# Designing a minibinder against an Actinomycetospora DUF1990 protein

The binder covers a surface of the Actinomycetospora DUF1990 domain-containing protein made of an exposed strand, neighbouring loops and a helical stretch bearing both hydrophobic side chains and arginines. The starting design has 63 residues and meets this surface with two helices and the strand and loops between them.

Target sequence: MRLGAHPDPAGALRTIAGFELNYDPADTEGRGWHHDRVRHLLGDEEPGEPVPDGPFAIACGLVHDYEFAEPKIMHAYFHHDAELVGRNMLLEGRFAILRFPMGVRVDAEVDEVRDRADGTRERTWGWSYRTLEHHLERGRLVYEVIKNLDTGRVEFVMTGVSSRARIPNPIVALGFGVFGRMTQTRFYRLAGRRLARLVAEIYAGAERPVPRRVGPGDVVVAPTD

Starting binder: MATELIRAAIEELIGFVQEYKEEQKEDDDDDDDDYEIEFDDGAFTSEWVDAVERWLRLLLRNL

In silico complex, binder last:
Amino acid sequence: MRLGAHPDPAGALRTIAGFELNYDPADTEGRGWHHDRVRHLLGDEEPGEPVPDGPFAIACGLVHDYEFAEPKIMHAYFHHDAELVGRNMLLEGRFAILRFPMGVRVDAEVDEVRDRADGTRERTWGWSYRTLEHHLERGRLVYEVIKNLDTGRVEFVMTGVSSRARIPNPIVALGFGVFGRMTQTRFYRLAGRRLARLVAEIYAGAERPVPRRVGPGDVVVAPTD
Amino acid sequence: MATELIRAAIEELIGFVQEYKEEQKEDDDDDDDDYEIEFDDGAFTSEWVDAVERWLRLLLRNL
């Protein structure tokens, strides 16, 4: 827990690069584990493959860069030029003037066509991360942009499995115990709204936000305020 | 001095809960086709969120 802006994100990224997961990925069904799914409409395109510069393509770029997160809740620092799978990200949860740095690592990228139960097909692009040592939570969060190839509907889906981690700081543990689940559900709600708004604005001609460089090399922060 | 800091913190938490309630109202206005949430403990009801606010206000009164 920290007051104010992060003084050395590049140093923090080096530190979390040595961290391991803070949970066993095979063991996420017990007491205290939450399984969440949130879906938001982003827009529509003509049926078929994703339209260049359409809602699907716009959303994928924003999701790749973590630009969907609500700035008043969450920021992330990462190496912009790193390969997506294996990318370490220093998340910074925000609550009033307090800042909560937490490390995650991207474990997978998905790019596939899936069959739906209604007989339509959907193109899915997305990625996921898992929590590292000293994170306030344990688990995995999946971010997916989905186009139904037969209807043209484009959606954003977040799927989470999470549990409260052991928190050694008693002040942080008390605060997280009281408001942690509210903040988590707020994150999903506001992320979906922000992404839908940005996609609509960019599709209408607005300039696409890109993560802001915050130090030497390719260290960036997202989302753009 | 310590009491004043605790009071300010509780007031910030009340503000947070009030923002949360306003955001929930926006969900209630959305088309079901446009937005769907499945939290495994259920979406927090407006009654539950109101109860959290009442609890915080009780703490504030007892400082």

All structures and binding effects here are computed estimates that have yet to be confirmed by experiment. Each trial mutates the parent sequence, meaning the best design so far, and is compared with it.

## 1. E26Q, D34L, L56R

Together, E26Q, D34L and L56R give a large predicted loss, and the parent sequence stays. In the parent, E26 forms a salt bridge with target R193, D34 pairs its backbone with target L41, and L56 in the second helix rests against target F179. The model cannot place the variant reliably, so its contacts are unknown. Putting a charge beside a phenylalanine may be costly, but no mutation is isolated.

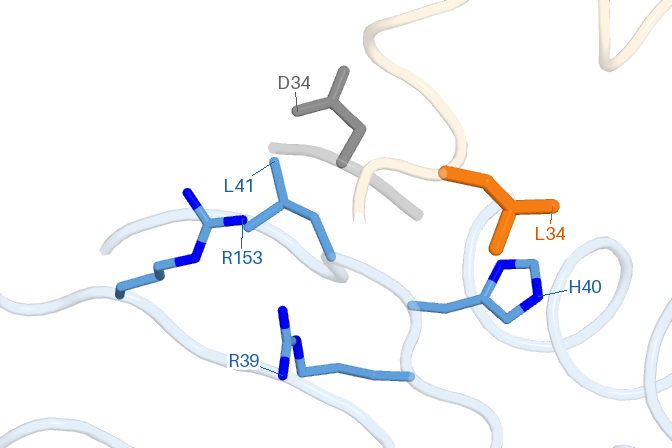
D34L, with the variant laid onto the parent's pose, showing the old side chain in gray, the new one in orange and target R39, H40, L41 and R153 in blue. In every panel, a dashed line is a polar contact in that particular model; the description keeps to bonds found in a majority of the models.

## 2. E23M, D34M, E38R

With E23M, D34M and E38R, the design is much less likely to bind, by the model, and is dropped. The parent's E23, in the first helix, forms salt bridges with target K72 and R186, while E38 in the strand pairs its backbone with target R37. No dependable binding geometry emerges for the variant. Removing three acids and adding an arginine plausibly suits this basic surface poorly.

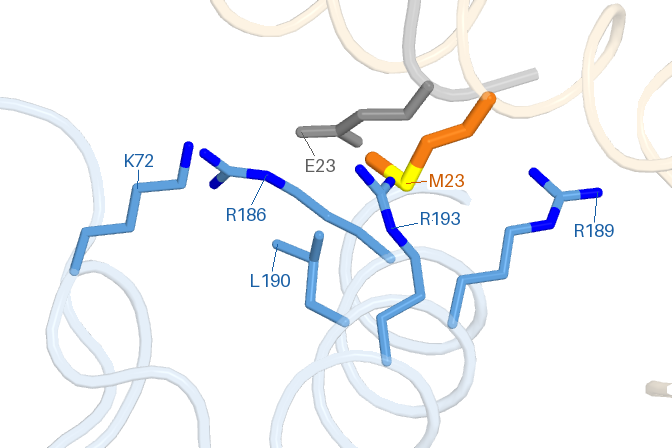
E23M beside target K72, R186, R189, L190 and R193.

## 3. E36T, F44P

E36T and F44P bring a predicted gain, and both enter the parent sequence. Strand position 36 keeps its backbone pairing with target R39, trading a salt bridge to that residue for a hydrogen bond. In the following loop, P44 retains the phenylalanine's contacts with target R181 and M182 but not T185. Nearby, binder D40 loses an unfavorable approach to target D36, along with bonds to target H34 and R181. Threonine favors strands and proline stiffens loops, so either might help hold the binding shape.

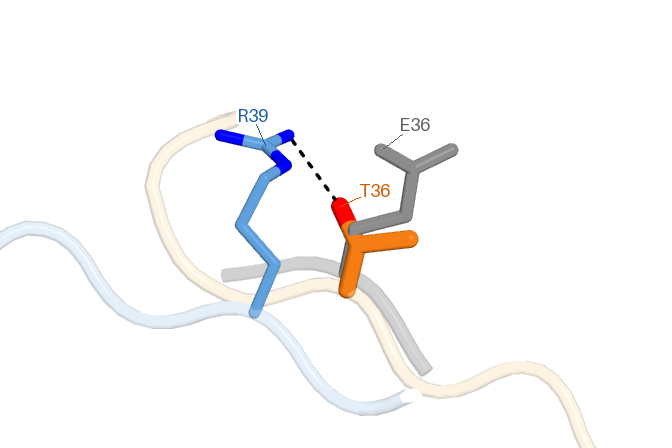
E36T next to target R39.

## 4. D34Y, I37T

The prediction is essentially unchanged by D34Y and I37T, and neither is kept. Y34 gives up a salt bridge to target R153 but preserves the backbone bond and packing with target L41. T37 lies against target V38, as the isoleucine does. This stretch may depend more on backbone alignment than on these particular side chains.

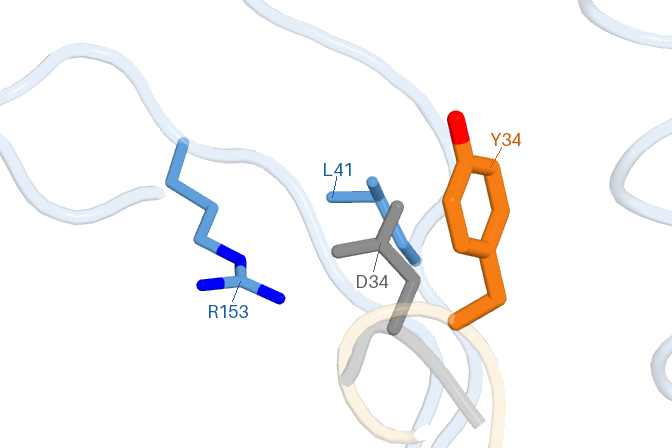
D34Y with target L41 and R153.

## 5. Y35V, T36S, F39L

Y35V, T36S and F39L leave the design about as likely to bind, by the model, so the parent stands. All three lie in the strand. V35 still touches target H40, and S36 keeps its backbone pairing with target R39 while losing the side-chain hydrogen bond. L39 holds on to target D36, R181 and Y188 but no longer reaches V38 or T185. A smaller hydrophobic residue appears tolerable here.

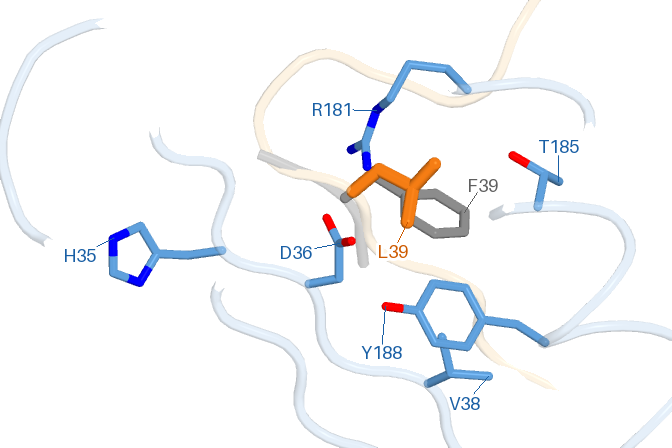
F39L among target H35, D36, V38, R181, T185 and Y188.

## 6. E26Y, F39R, D41Y

A predicted loss follows from E26Y, F39R and D41Y, which are discarded. Y26 only grazes target R193, where the glutamate forms a salt bridge. Binder F39 nestles between the target's strand and helix, whereas its replacement merely brushes target H35. Y41 loses the aspartate's hydrogen bond to target H34 and hardly reaches target R181. All three sites lose contact, so any could contribute.

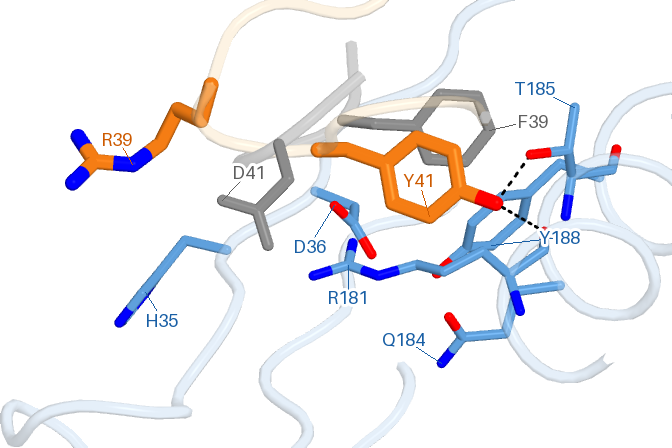
F39R and D41Y, with the parent laid onto the new pose, near target H35, D36, R181, Q184, T185 and Y188.

## 7. E19Y, L56I

E19Y and L56I make binding far less likely, by the model, and are not retained. E19 in the first helix bridges to target K72 and R186, while tyrosine makes only glancing contact with R186. I56 sits more firmly against target F179 than the leucine does. The lost charge pairing is the likelier cause, although isoleucine could also suit the helix less well.

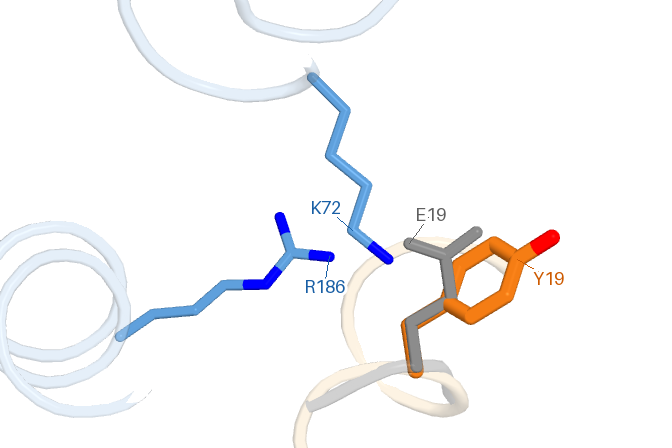
E19Y facing target K72 and R186.

## 8. L13Q, W48Y

After L13Q and W48Y, the design is more likely to bind, by the model, and becomes the parent sequence. L13 in the first helix touches target F95 and F179. Glutamine keeps the F179 contact, lies against target A96 and hydrogen bonds to its backbone. In the second helix, Y48 replaces tryptophan's packing against target V178 with a hydrogen bond to that residue's backbone. Either mutation may help by satisfying a polar backbone group at the rim of the hydrophobic patch.

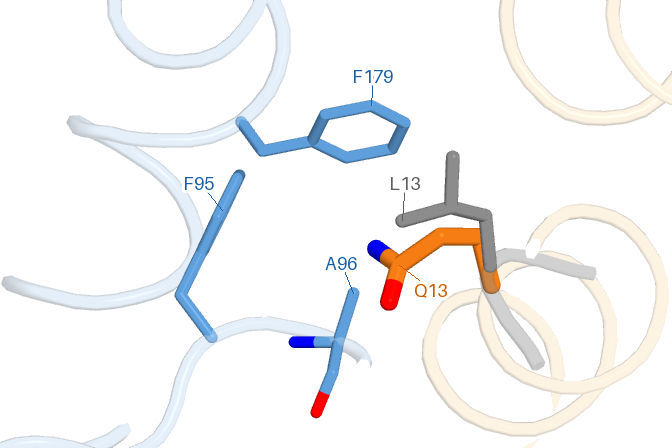
L13Q with target F95, A96 and F179.

## 9. V17M, E26R, D33G

V17M, E26R and D33G produce no clear predicted change, and the parent is kept. M17 reaches target F179 and M182, where valine scarcely meets F179. R26 replaces the salt bridge to target R193 with contact between like charges, and G33 loses a backbone hydrogen bond to target R153. The added packing may offset these losses, or the lost bonds may matter little.

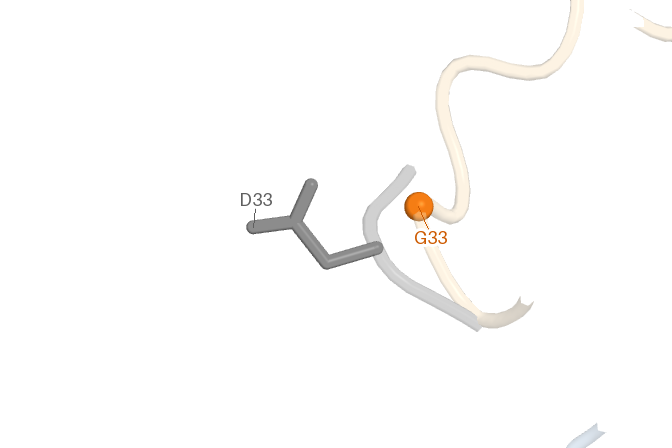
D33G, with no target residue near enough to draw.

## 10. E38W, F39R

The model predicts a large loss for E38W with F39R, and the pair is dropped. In the parent, E38 pairs its backbone with target R37, and F39 fits among target D36, V38, T185 and Y188. The variant's placement is too uncertain to read contacts from. As in trial 6, arginine may be a poor substitute for the tucked-in ring, though the tryptophan could add to the damage.

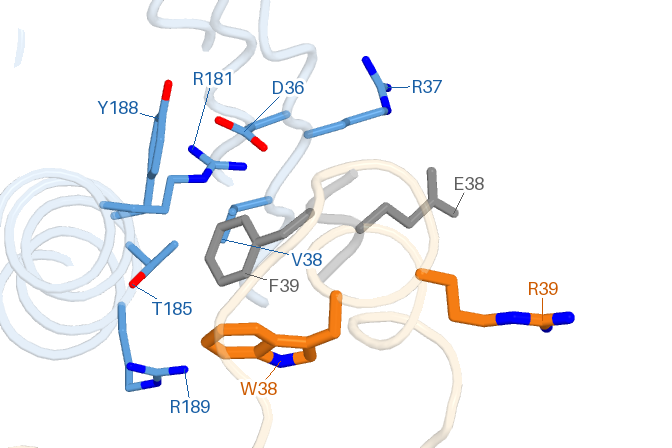
F39R and E38W, with the variant laid onto the parent's pose, near target D36, R37, V38, T185 and Y188.

## 11. E23L, E26D, V49L

Combining E23L, E26D and V49L makes the design much less likely to bind, by the model, so none is kept. L23 lies against target R189, L190 and R193 but cannot reproduce the salt bridges to target K72 and R186. The shorter D26 loses the bridge to target R193. Position 49 touches target M182 either way, while binder F16 loses contact with target F179 and M182. Read with trial 2, this suggests that hydrophobic contact cannot replace the charge at position 23.

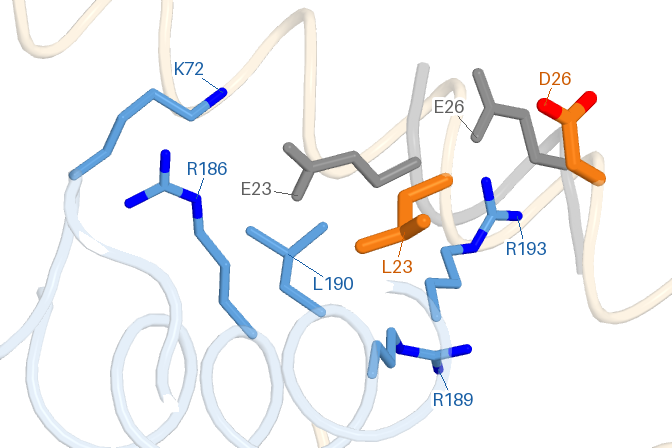
E23L and E26D beside target K72, R186, R189, L190 and R193.

## 12. E26R, D27P

E26R and D27P result in a predicted loss, leaving the parent in place. These acids late in the first helix both pair with target R193, and D27 also pairs with target R189. Neither replacement keeps a stable contact. Since E26R is tolerated in trial 9, albeit with other mutations, suspicion falls on the proline, which removes a charge and may distort the helix.

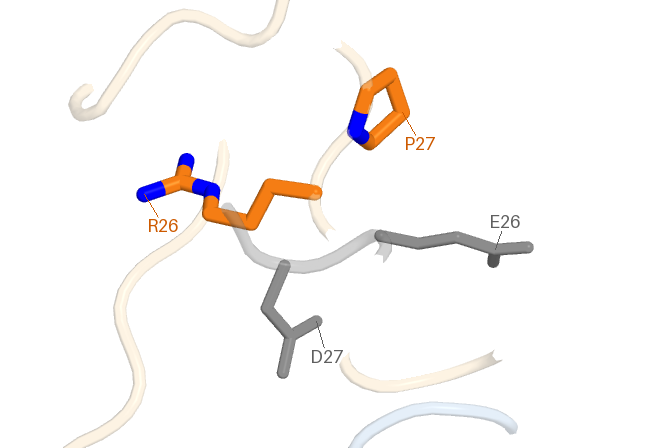
D27P and E26R, with the parent laid onto the new pose and no target residue near enough to draw.

## 13. V17F, E26W

V17F and E26W leave the design less likely to bind, by the model, and are set aside. F17 reaches target F179 and M182 more fully than valine, and W26 exchanges its salt bridge for packing along target R189, L190 and R193. Meanwhile, binder F16 loses target F179, and binder E23 loses its bonds to target K72 and R193. The bulky rings may gain their contacts at their neighbours' expense.

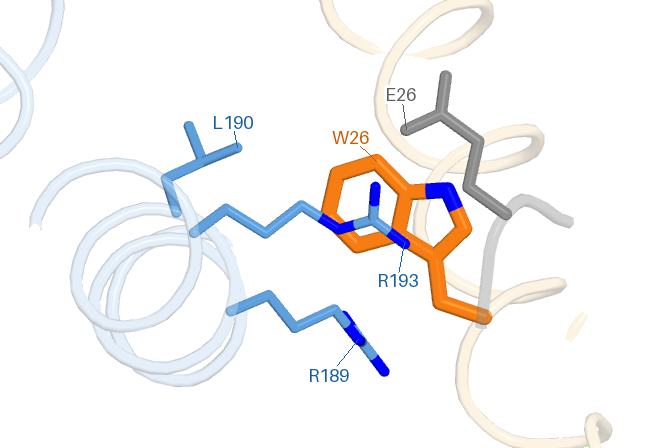
E26W against target R189, L190 and R193.

## 14. D34T, Y35V, D40S

For D34T, Y35V and D40S the outcome is a predicted gain, and all three join the parent sequence. T34 keeps the backbone pairing with target L41, though not the packing, and V35 still touches target H40. Loop residue D40 bonds to target H34 and R181 but sits close to the like-charged target D36. Serine gives up those bonds, removes the repulsion and adds backbone pairing with target H35, while binder D41 takes over the salt bridge to target R181. This rearrangement is a plausible source of the gain, though D40S is not tested alone.

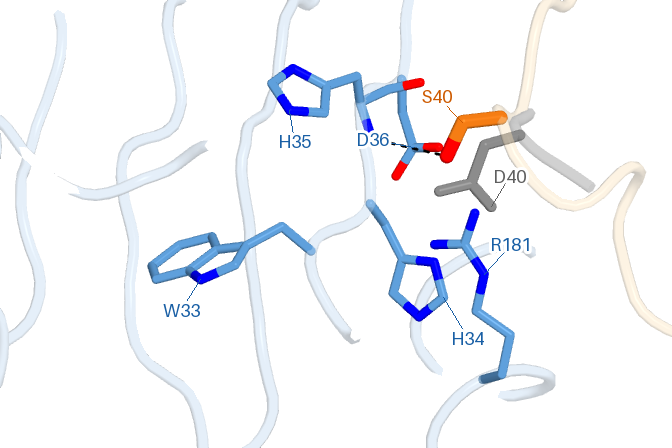
D40S with target W33, H34, H35, D36 and R181.

## 15. E12H, E19D, E38D

Predicted binding holds about level with E12H, E19D and E38D, which are not carried forward. H12 stays against target A96 but loses the salt bridge to target R94. D19 still pairs with target R186, though no longer with K72, and D38 preserves the backbone bond to target R37. The two lost bridges appear dispensable in this combination.

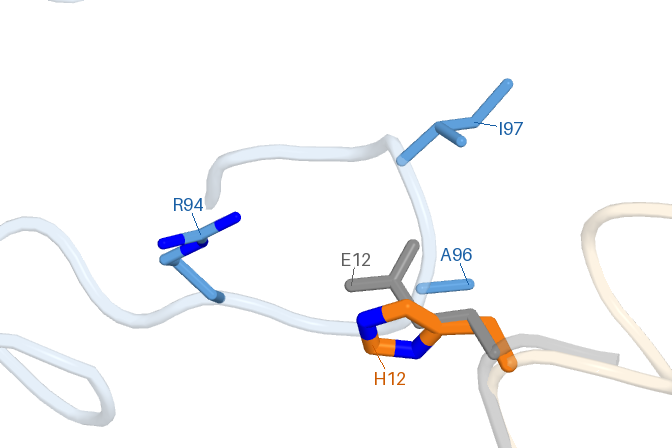
E12H near target R94, A96 and I97.

## 16. D32G, V52L

D32G and V52L give a predicted loss, and the parent stays. G32 keeps the loop's backbone hydrogen bond to target R39, and L52 touches target V178, F179 and M182 just as valine does. These contacts do not explain the result. Elsewhere, binder Q13 and Y20 lose their hydrogen bonds to target A96 and T185 respectively, perhaps reflecting a small shift of the helices.

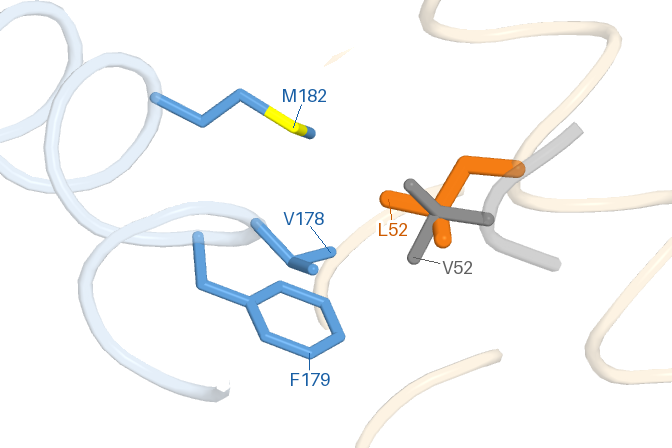
V52L against target V178, F179 and M182.

## The resulting design

The best design comes from trial 14 and carries L13Q, D34T, Y35V, E36T, D40S, F44P and W48Y. By the model, it is far more likely to bind than the starting design, and its interface is predicted with confidence.

Final binder: MATELIRAAIEEQIGFVQEYKEEQKEDDDDDDDTVTIEFSDGAPTSEYVDAVERWLRLLLRNL

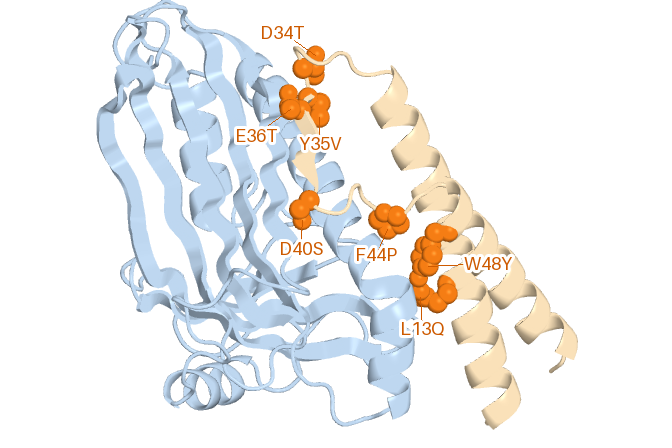
The whole final complex, with the target in pale blue, the binder in pale orange and side chains that differ from the start as orange spheres.

## What this target wants from a binder

The predictions favor acidic side chains at binder positions 19, 23 and 27, facing target K72, R186, R189 and R193. Every variant that removes one of these charges fares worse, though always alongside other mutations. Binder E26 adds a salt bridge but seems less essential.

They also favor backbone pairing between binder positions 34 to 40 and the target strand from H35 to L41. Several side chains here can vary, and small, neutral, polar residues at binder positions 34, 36 and 40 accompany gains. Binder position 39 appears to need a hydrophobic residue such as phenylalanine or leucine.

Binder F16, Y20, P44, V52 and L56 cover the target's hydrophobic patch of V178, F179 and M182, while binder Q13 and Y48 hydrogen bond to the target backbone at its rim. The predictions argue against arginine at binder positions 39 or 56, proline at 27, and extra bulk that comes at the cost of existing polar contacts.